# Nanobody mutations against plasmid stabilization system protein

The target was plasmid stabilization system protein: MYHVLISKKAKKFLKNLDFKRRARVLKVLETLEENPIPFRLYDMKKLEGMENAYRIRIGKLRITYELHLNDFLIKVRYIGPREGAYK

Starting nanobody (numbered sequentially, like the target): EVQLVESGGGVVQPGGSLRLSCVASRITVRSNAMAWYRQTPGNQRDWLATIWSRFFIDYADSVKGRFTVSRDNAKNTVYLQMNSLRPEDTALYYCRDEGYGYWGQGTLVTVSS

All structures and binding outcomes here were computed, not measured in experiments.

1. D58→S, in the binder's CDR2, was a predicted loss against the starting design. The aspartate had formed a salt bridge with target K15, and with serine the binder could not be placed reliably. A short, neutral side chain probably could not replace the pairing with the lysine's positive charge.

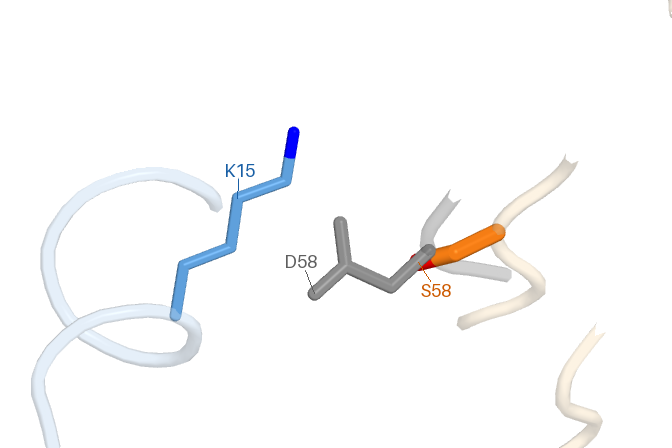
D58→S beside target K15, with the old side chain gray, the new one orange and target residues blue. In every panel, a dashed line is a polar contact in that particular model; some don't hold up in repeat predictions, and the text doesn't count them.

2. R54→S in CDR2 and E98→L in CDR3 together scored about level with the starting design and were not kept. Serine made a hydrogen bond to target E33 where arginine had made a salt bridge, and leucine lay against target F19 as glutamate had. Keeping both partners may explain the tie, although opposing effects could also have cancelled out.

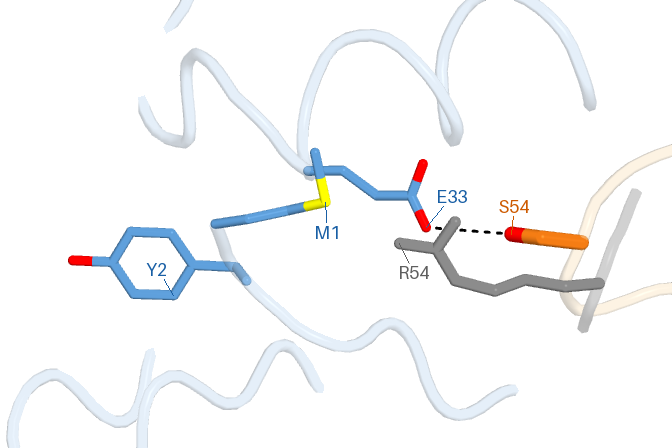
R54→S with target M1, Y2 and E33.

3. F55→Y, in CDR2, was predicted to boost binding and became the best design so far. Phenylalanine had touched target V4, I6, L26, L29, E30 and E33, whereas tyrosine sat against H3, V4 and E33, perhaps because its hydroxyl favored more polar surroundings. The whole binder shifted. Its R30 gained a salt bridge to target E30, and its S31 met target L26 and K27. Binder A33 and W52 left target F19, and W52 also left target A23. The gain may therefore have come from the new seating as much as from the ring itself.

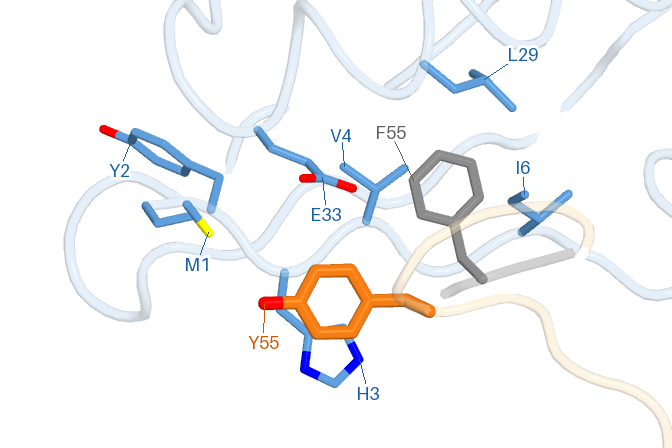
F55→Y among target H3, V4, I6, L29 and E33.

4. G99→M, in CDR3, scored far below the best design so far. Glycine had only grazed target F19 and R22, and the variant had no dependable binding position. There may have been no room for a long side chain, or the loop may have needed glycine's backbone flexibility.

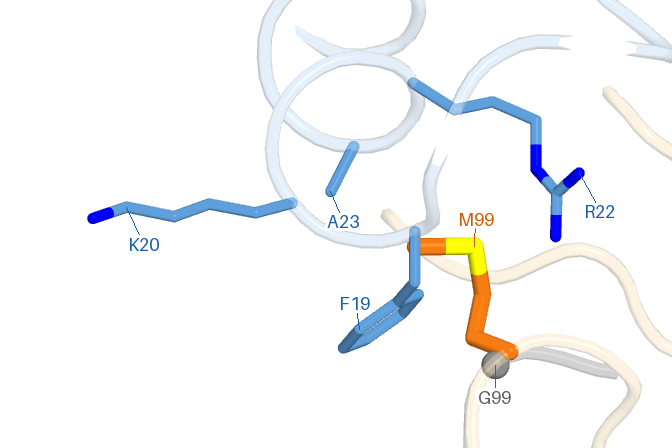
G99→M overlaid on the earlier design's pose, near target F19, K20, R22 and A23.

5. Y55→P was a large predicted loss. The tyrosine had rested on target H3 and V4, in a strand, and on E33, in a helix; the proline variant could not be docked with confidence. Proline removed the aromatic surface and constrained the CDR2 backbone, and either change could have been responsible.

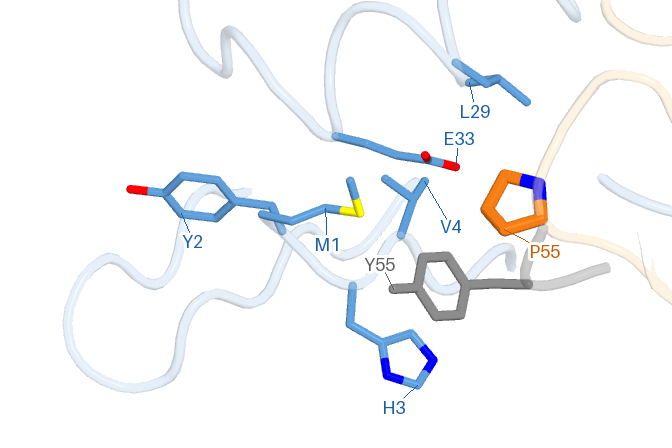
Y55→P overlaid on the earlier design's pose, near target H3, V4 and E33.

6. R54→L was predicted to diminish binding sharply. In the best design so far, arginine lay along target M1 and E33, while leucine left the complex unresolved. Since serine had been tolerated in variant 2, the likely problem was a purely hydrophobic group facing the target's glutamate.

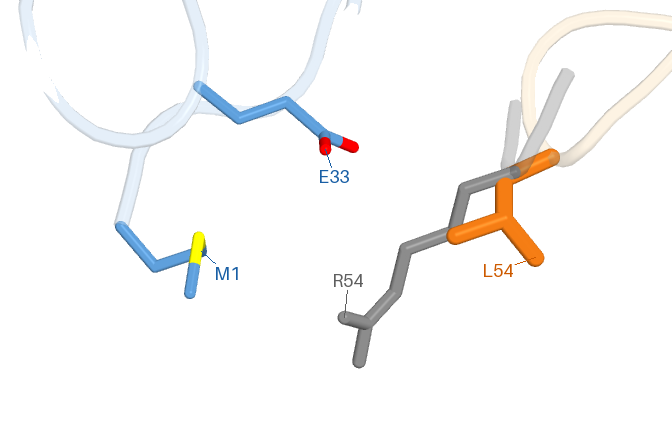
R54→L beside target M1 and E33.

7. W52→L, in CDR2, was predicted to be very harmful. Tryptophan had leaned on target K15 and R22, and no reliable arrangement emerged with leucine. A broad aromatic ring suits the long carbon chains and positive ends of lysine and arginine, so hydrophobic character alone was probably not enough.

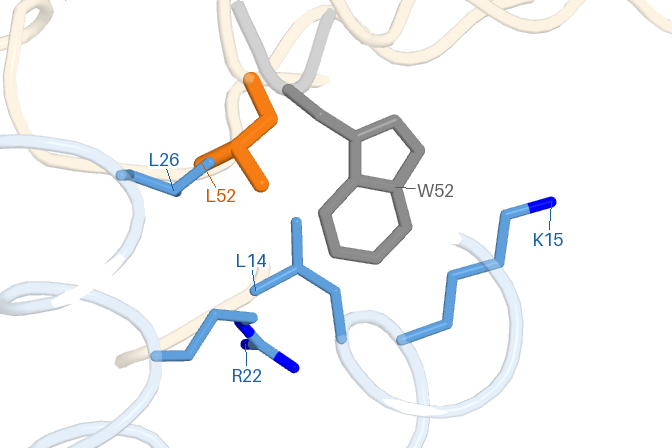
W52→L overlaid on the earlier design's pose, near target L14, K15, R22 and L26.

8. F56→I, also in CDR2, scored far below the best design so far. Phenylalanine had nestled between target I6 on a strand and K11, L14 and K15 on a helix. With isoleucine the binder's placement became uncertain, suggesting that a shorter, branched side chain could not fill the flat ring's space.

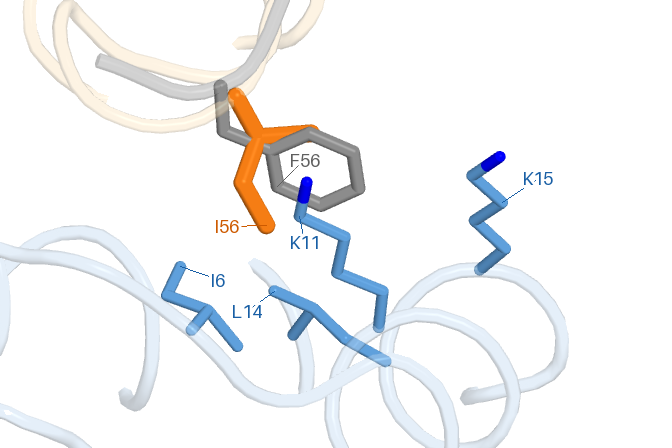
F56→I overlaid on the earlier design's pose, near target I6, K11, L14 and K15.

9. G99→Q brought a large predicted loss. Glycine's faint contact with target F19 and R22 gave way to a complex that could not be modelled confidently. Polar glutamine fared like hydrophobic methionine, which pointed to size or backbone shape more than polarity.

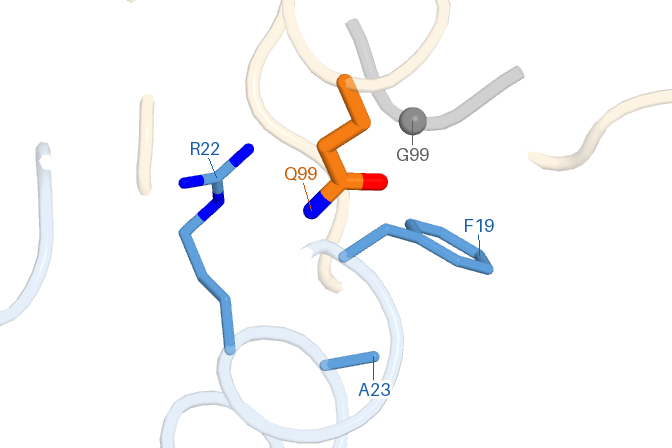
G99→Q with target F19, R22 and A23.

10. R30→K, in CDR1, was predicted to diminish binding. Lysine still touched target E30 but did not keep arginine's salt bridge to it, and binder S31 lost contact with target L26. As the charge was unchanged, arginine's longer reach or forked tip may have made the difference.

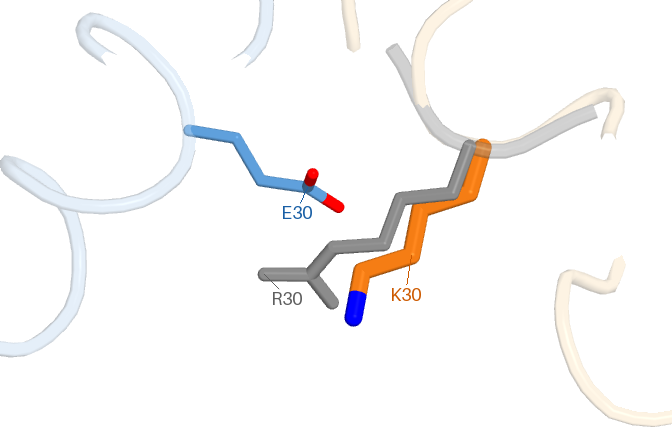
Binder R30→K beside target E30.

11. Y100→F, in CDR3, scored far below the best design so far. Tyrosine had lain against target F19, and without its hydroxyl the binder had no trustworthy placement. That contact did not explain the result, since phenylalanine retained the ring.

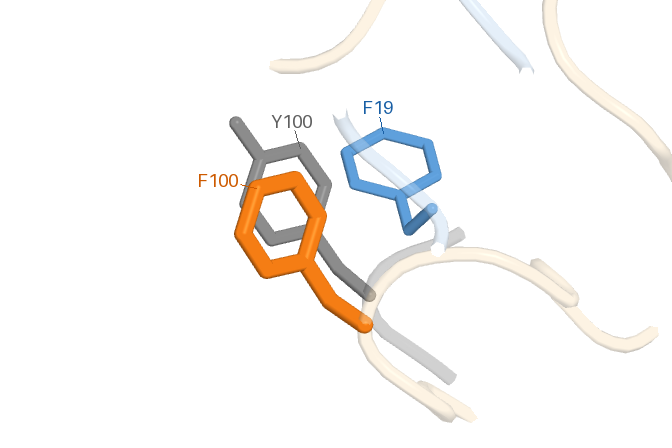
Y100→F beside target F19.

12. R54→N was predicted to be harmless, but offered no clear gain and was not kept. Asparagine gave up arginine's contact with target M1 while staying against target E33 and hydrogen bonding to it. Together with the serine and leucine variants, this suggested that a polar partner for E33 mattered more than a positive charge.

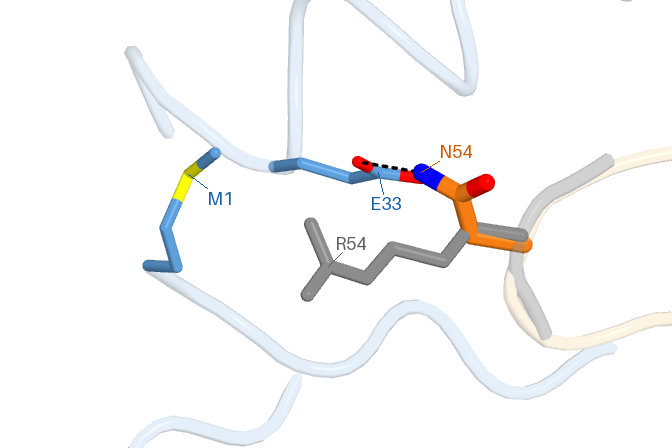
R54→N with target M1 and E33.

13. G99→Y was predicted to diminish binding greatly. Where glycine had just brushed target F19 and R22, the ring brought no dependable contacts, and the binding position became unclear. Like methionine and glutamine, tyrosine probably crowded the site or distorted CDR3.

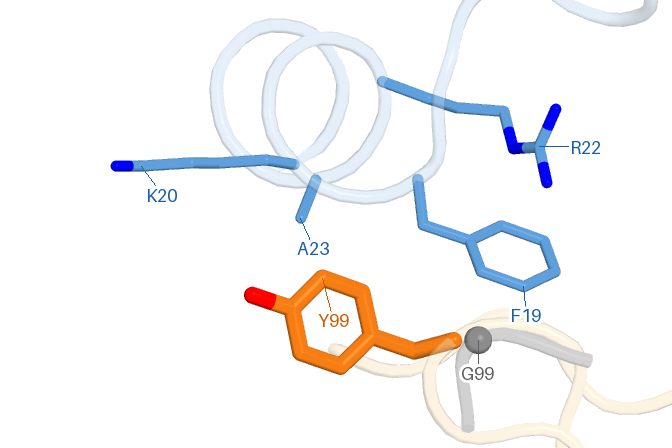
G99→Y near target F19, K20, R22 and A23.

14. W52→Q was a large predicted loss. No convincing complex remained once the ring against target K15 and R22 was gone. Neither polar glutamine nor aliphatic leucine had substituted for tryptophan, strengthening the inference that its wide aromatic face was needed.

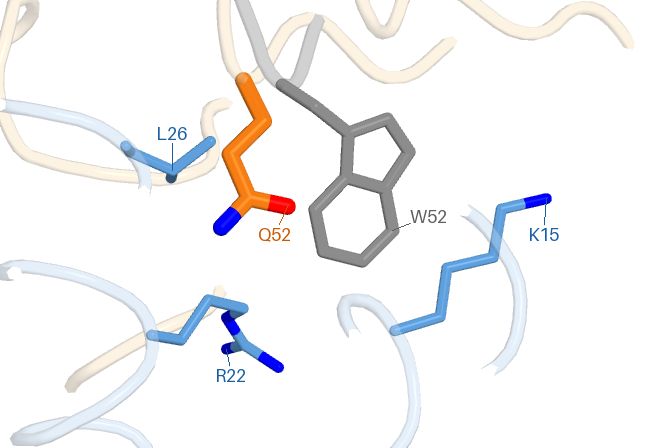
W52→Q overlaid on the earlier design's pose, near target K15, R22 and L26.

15. E98→D, in CDR3, scored above the best design so far and was carried forward alongside Y55. Glutamate had been linked to target R22 by a backbone hydrogen bond. Aspartate formed a salt bridge with R22 and settled against target F19, which binder Y100 no longer touched. Shortening the side chain by one carbon apparently put the same negative charge in a better place.

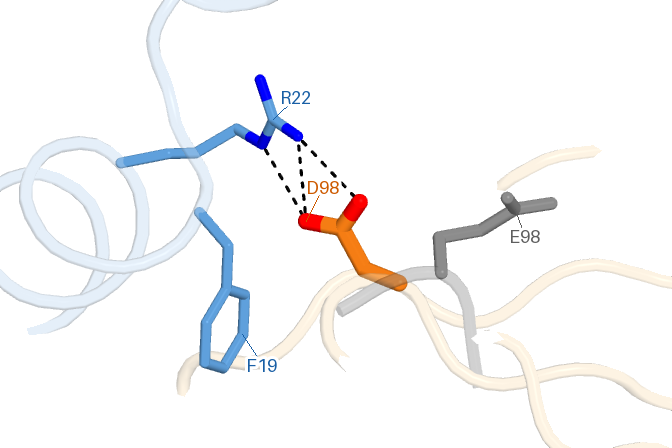
E98→D with target F19 and R22.

16. W52→D and Y55→L together were predicted to be very harmful. The mutations removed the rings that had rested on target K15 and R22 and on target H3, V4 and E33, respectively, and the variant could not be positioned reliably. An acid near the basic residues evidently did not compensate. The two effects could not be separated, although earlier replacements of W52 alone had been costly.

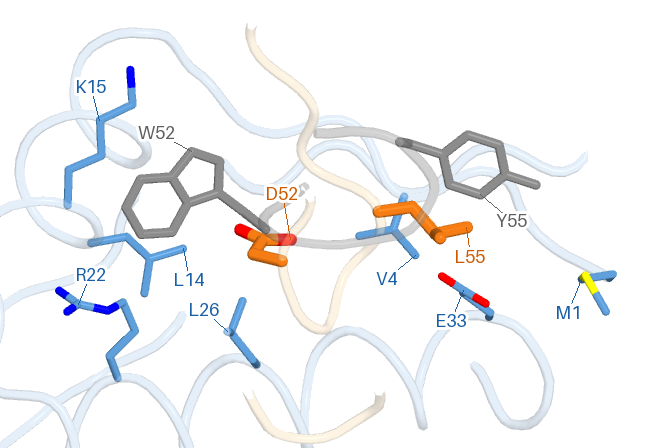
W52→D and Y55→L overlaid on the earlier design's pose, near target V4, K15, R22 and E33.

17. S53→T, in CDR2, gave a predicted gain and was added to the best design so far. Serine had scarcely reached target I6 and L26, whereas threonine made contact with target L29. Its extra methyl group plausibly filled a small hydrophobic gap. Elsewhere, binder framework residue R71 gained a salt bridge to target E30, and binder R54 lost its close packing against target E33.

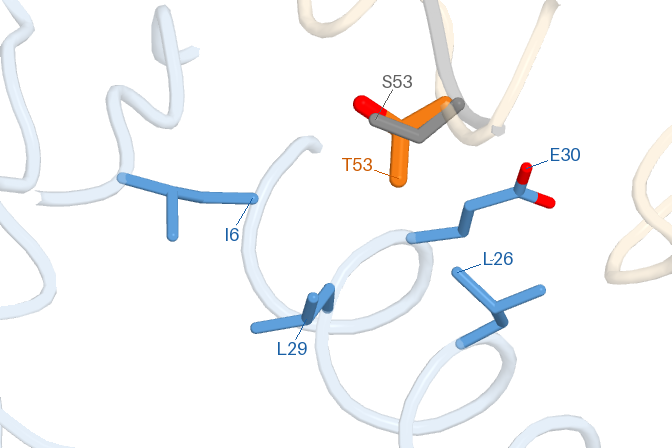
S53→T among target I6, L26, L29 and E30.

18. F56→Y scored far below the best design so far. Tyrosine kept the contacts with target I6 and K11 but lost those with L14 and K15. Binder Y55 also came away from target V4, while binder N32 picked up target F19. Adding a hydroxyl had helped at position 55, but here it probably fitted poorly in a snug, largely nonpolar site.

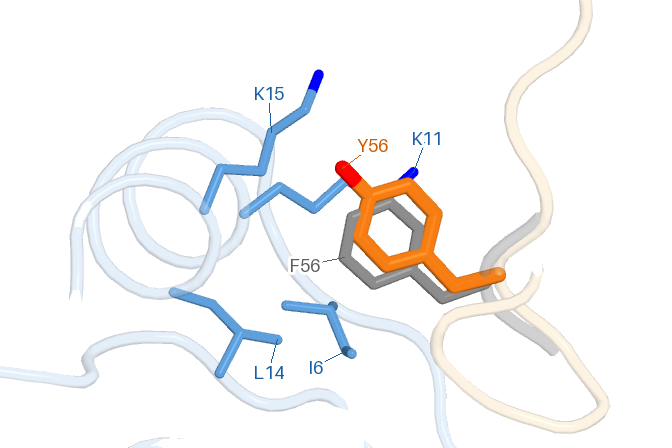
F56→Y with target I6, K11, L14 and K15.

19. R30→S in CDR1 and Y100→G in CDR3 were together predicted to boost binding, and both were kept. Serine hydrogen bonded to target E30 in place of arginine's packing and salt bridge, and binder R71 also lost its bridge to that glutamate. Position 100 had no stable target contact before or after, so the tyrosine may have become dispensable once it left target F19 in variant 15. The contacts did not account for the gain, and neither mutation could be credited alone.

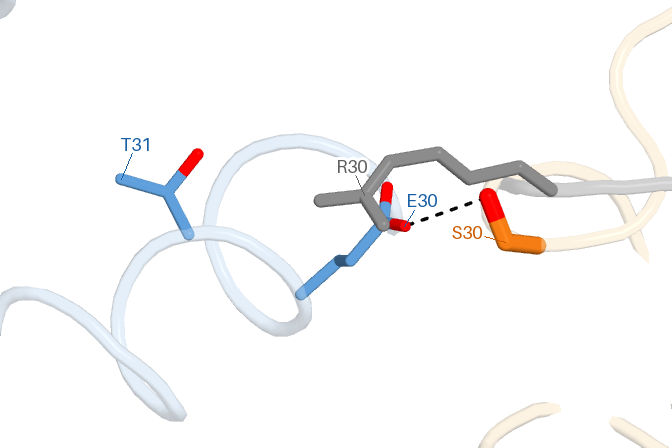
Binder R30→S beside target E30 and T31.

The best design overall carried R30→S, S53→T, F55→Y, E98→D and Y100→G. It scored far above the starting design, and its interface was predicted with confidence.

Final sequence: EVQLVESGGGVVQPGGSLRLSCVASRITVSSNAMAWYRQTPGNQRDWLATIWTRYFIDYADSVKGRFTVSRDNAKNTVYLQMNSLRPEDTALYYCRDDGGGYWGQGTLVTVSS

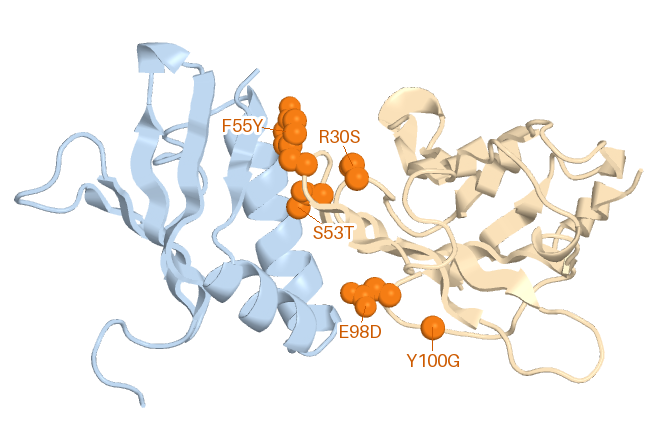
The final complex, with the target pale blue, the binder pale orange and side chains that differ from the start as orange spheres.

Against this target, the predictions favored an aromatic core in the binder's CDR2: tryptophan at 52 against target K15 and R22, tyrosine at 55 against target H3, V4 and E33, and phenylalanine at 56 among target I6, K11, L14 and K15. Threonine was preferred to serine at 53, beside the target's helical leucines.

Around that core, they favored complementary polar groups. Aspartates at binder positions 58 and 98 paired with target K15 and R22, respectively. Position 54 appeared to need a hydrogen bond donor for target E33, with arginine and asparagine serving about equally. Serine at 30, facing target E30, and glycine at 100 were supported only as a pair.

The predictions argued against removing the CDR2 rings, adding a hydroxyl at 56, losing the acid at 58, putting leucine at 54 or replacing G99 with a bulky residue. Even the conservative binder mutations R30→K and Y100→F were predicted losses where they were tried, so chemical resemblance alone was a poor guide.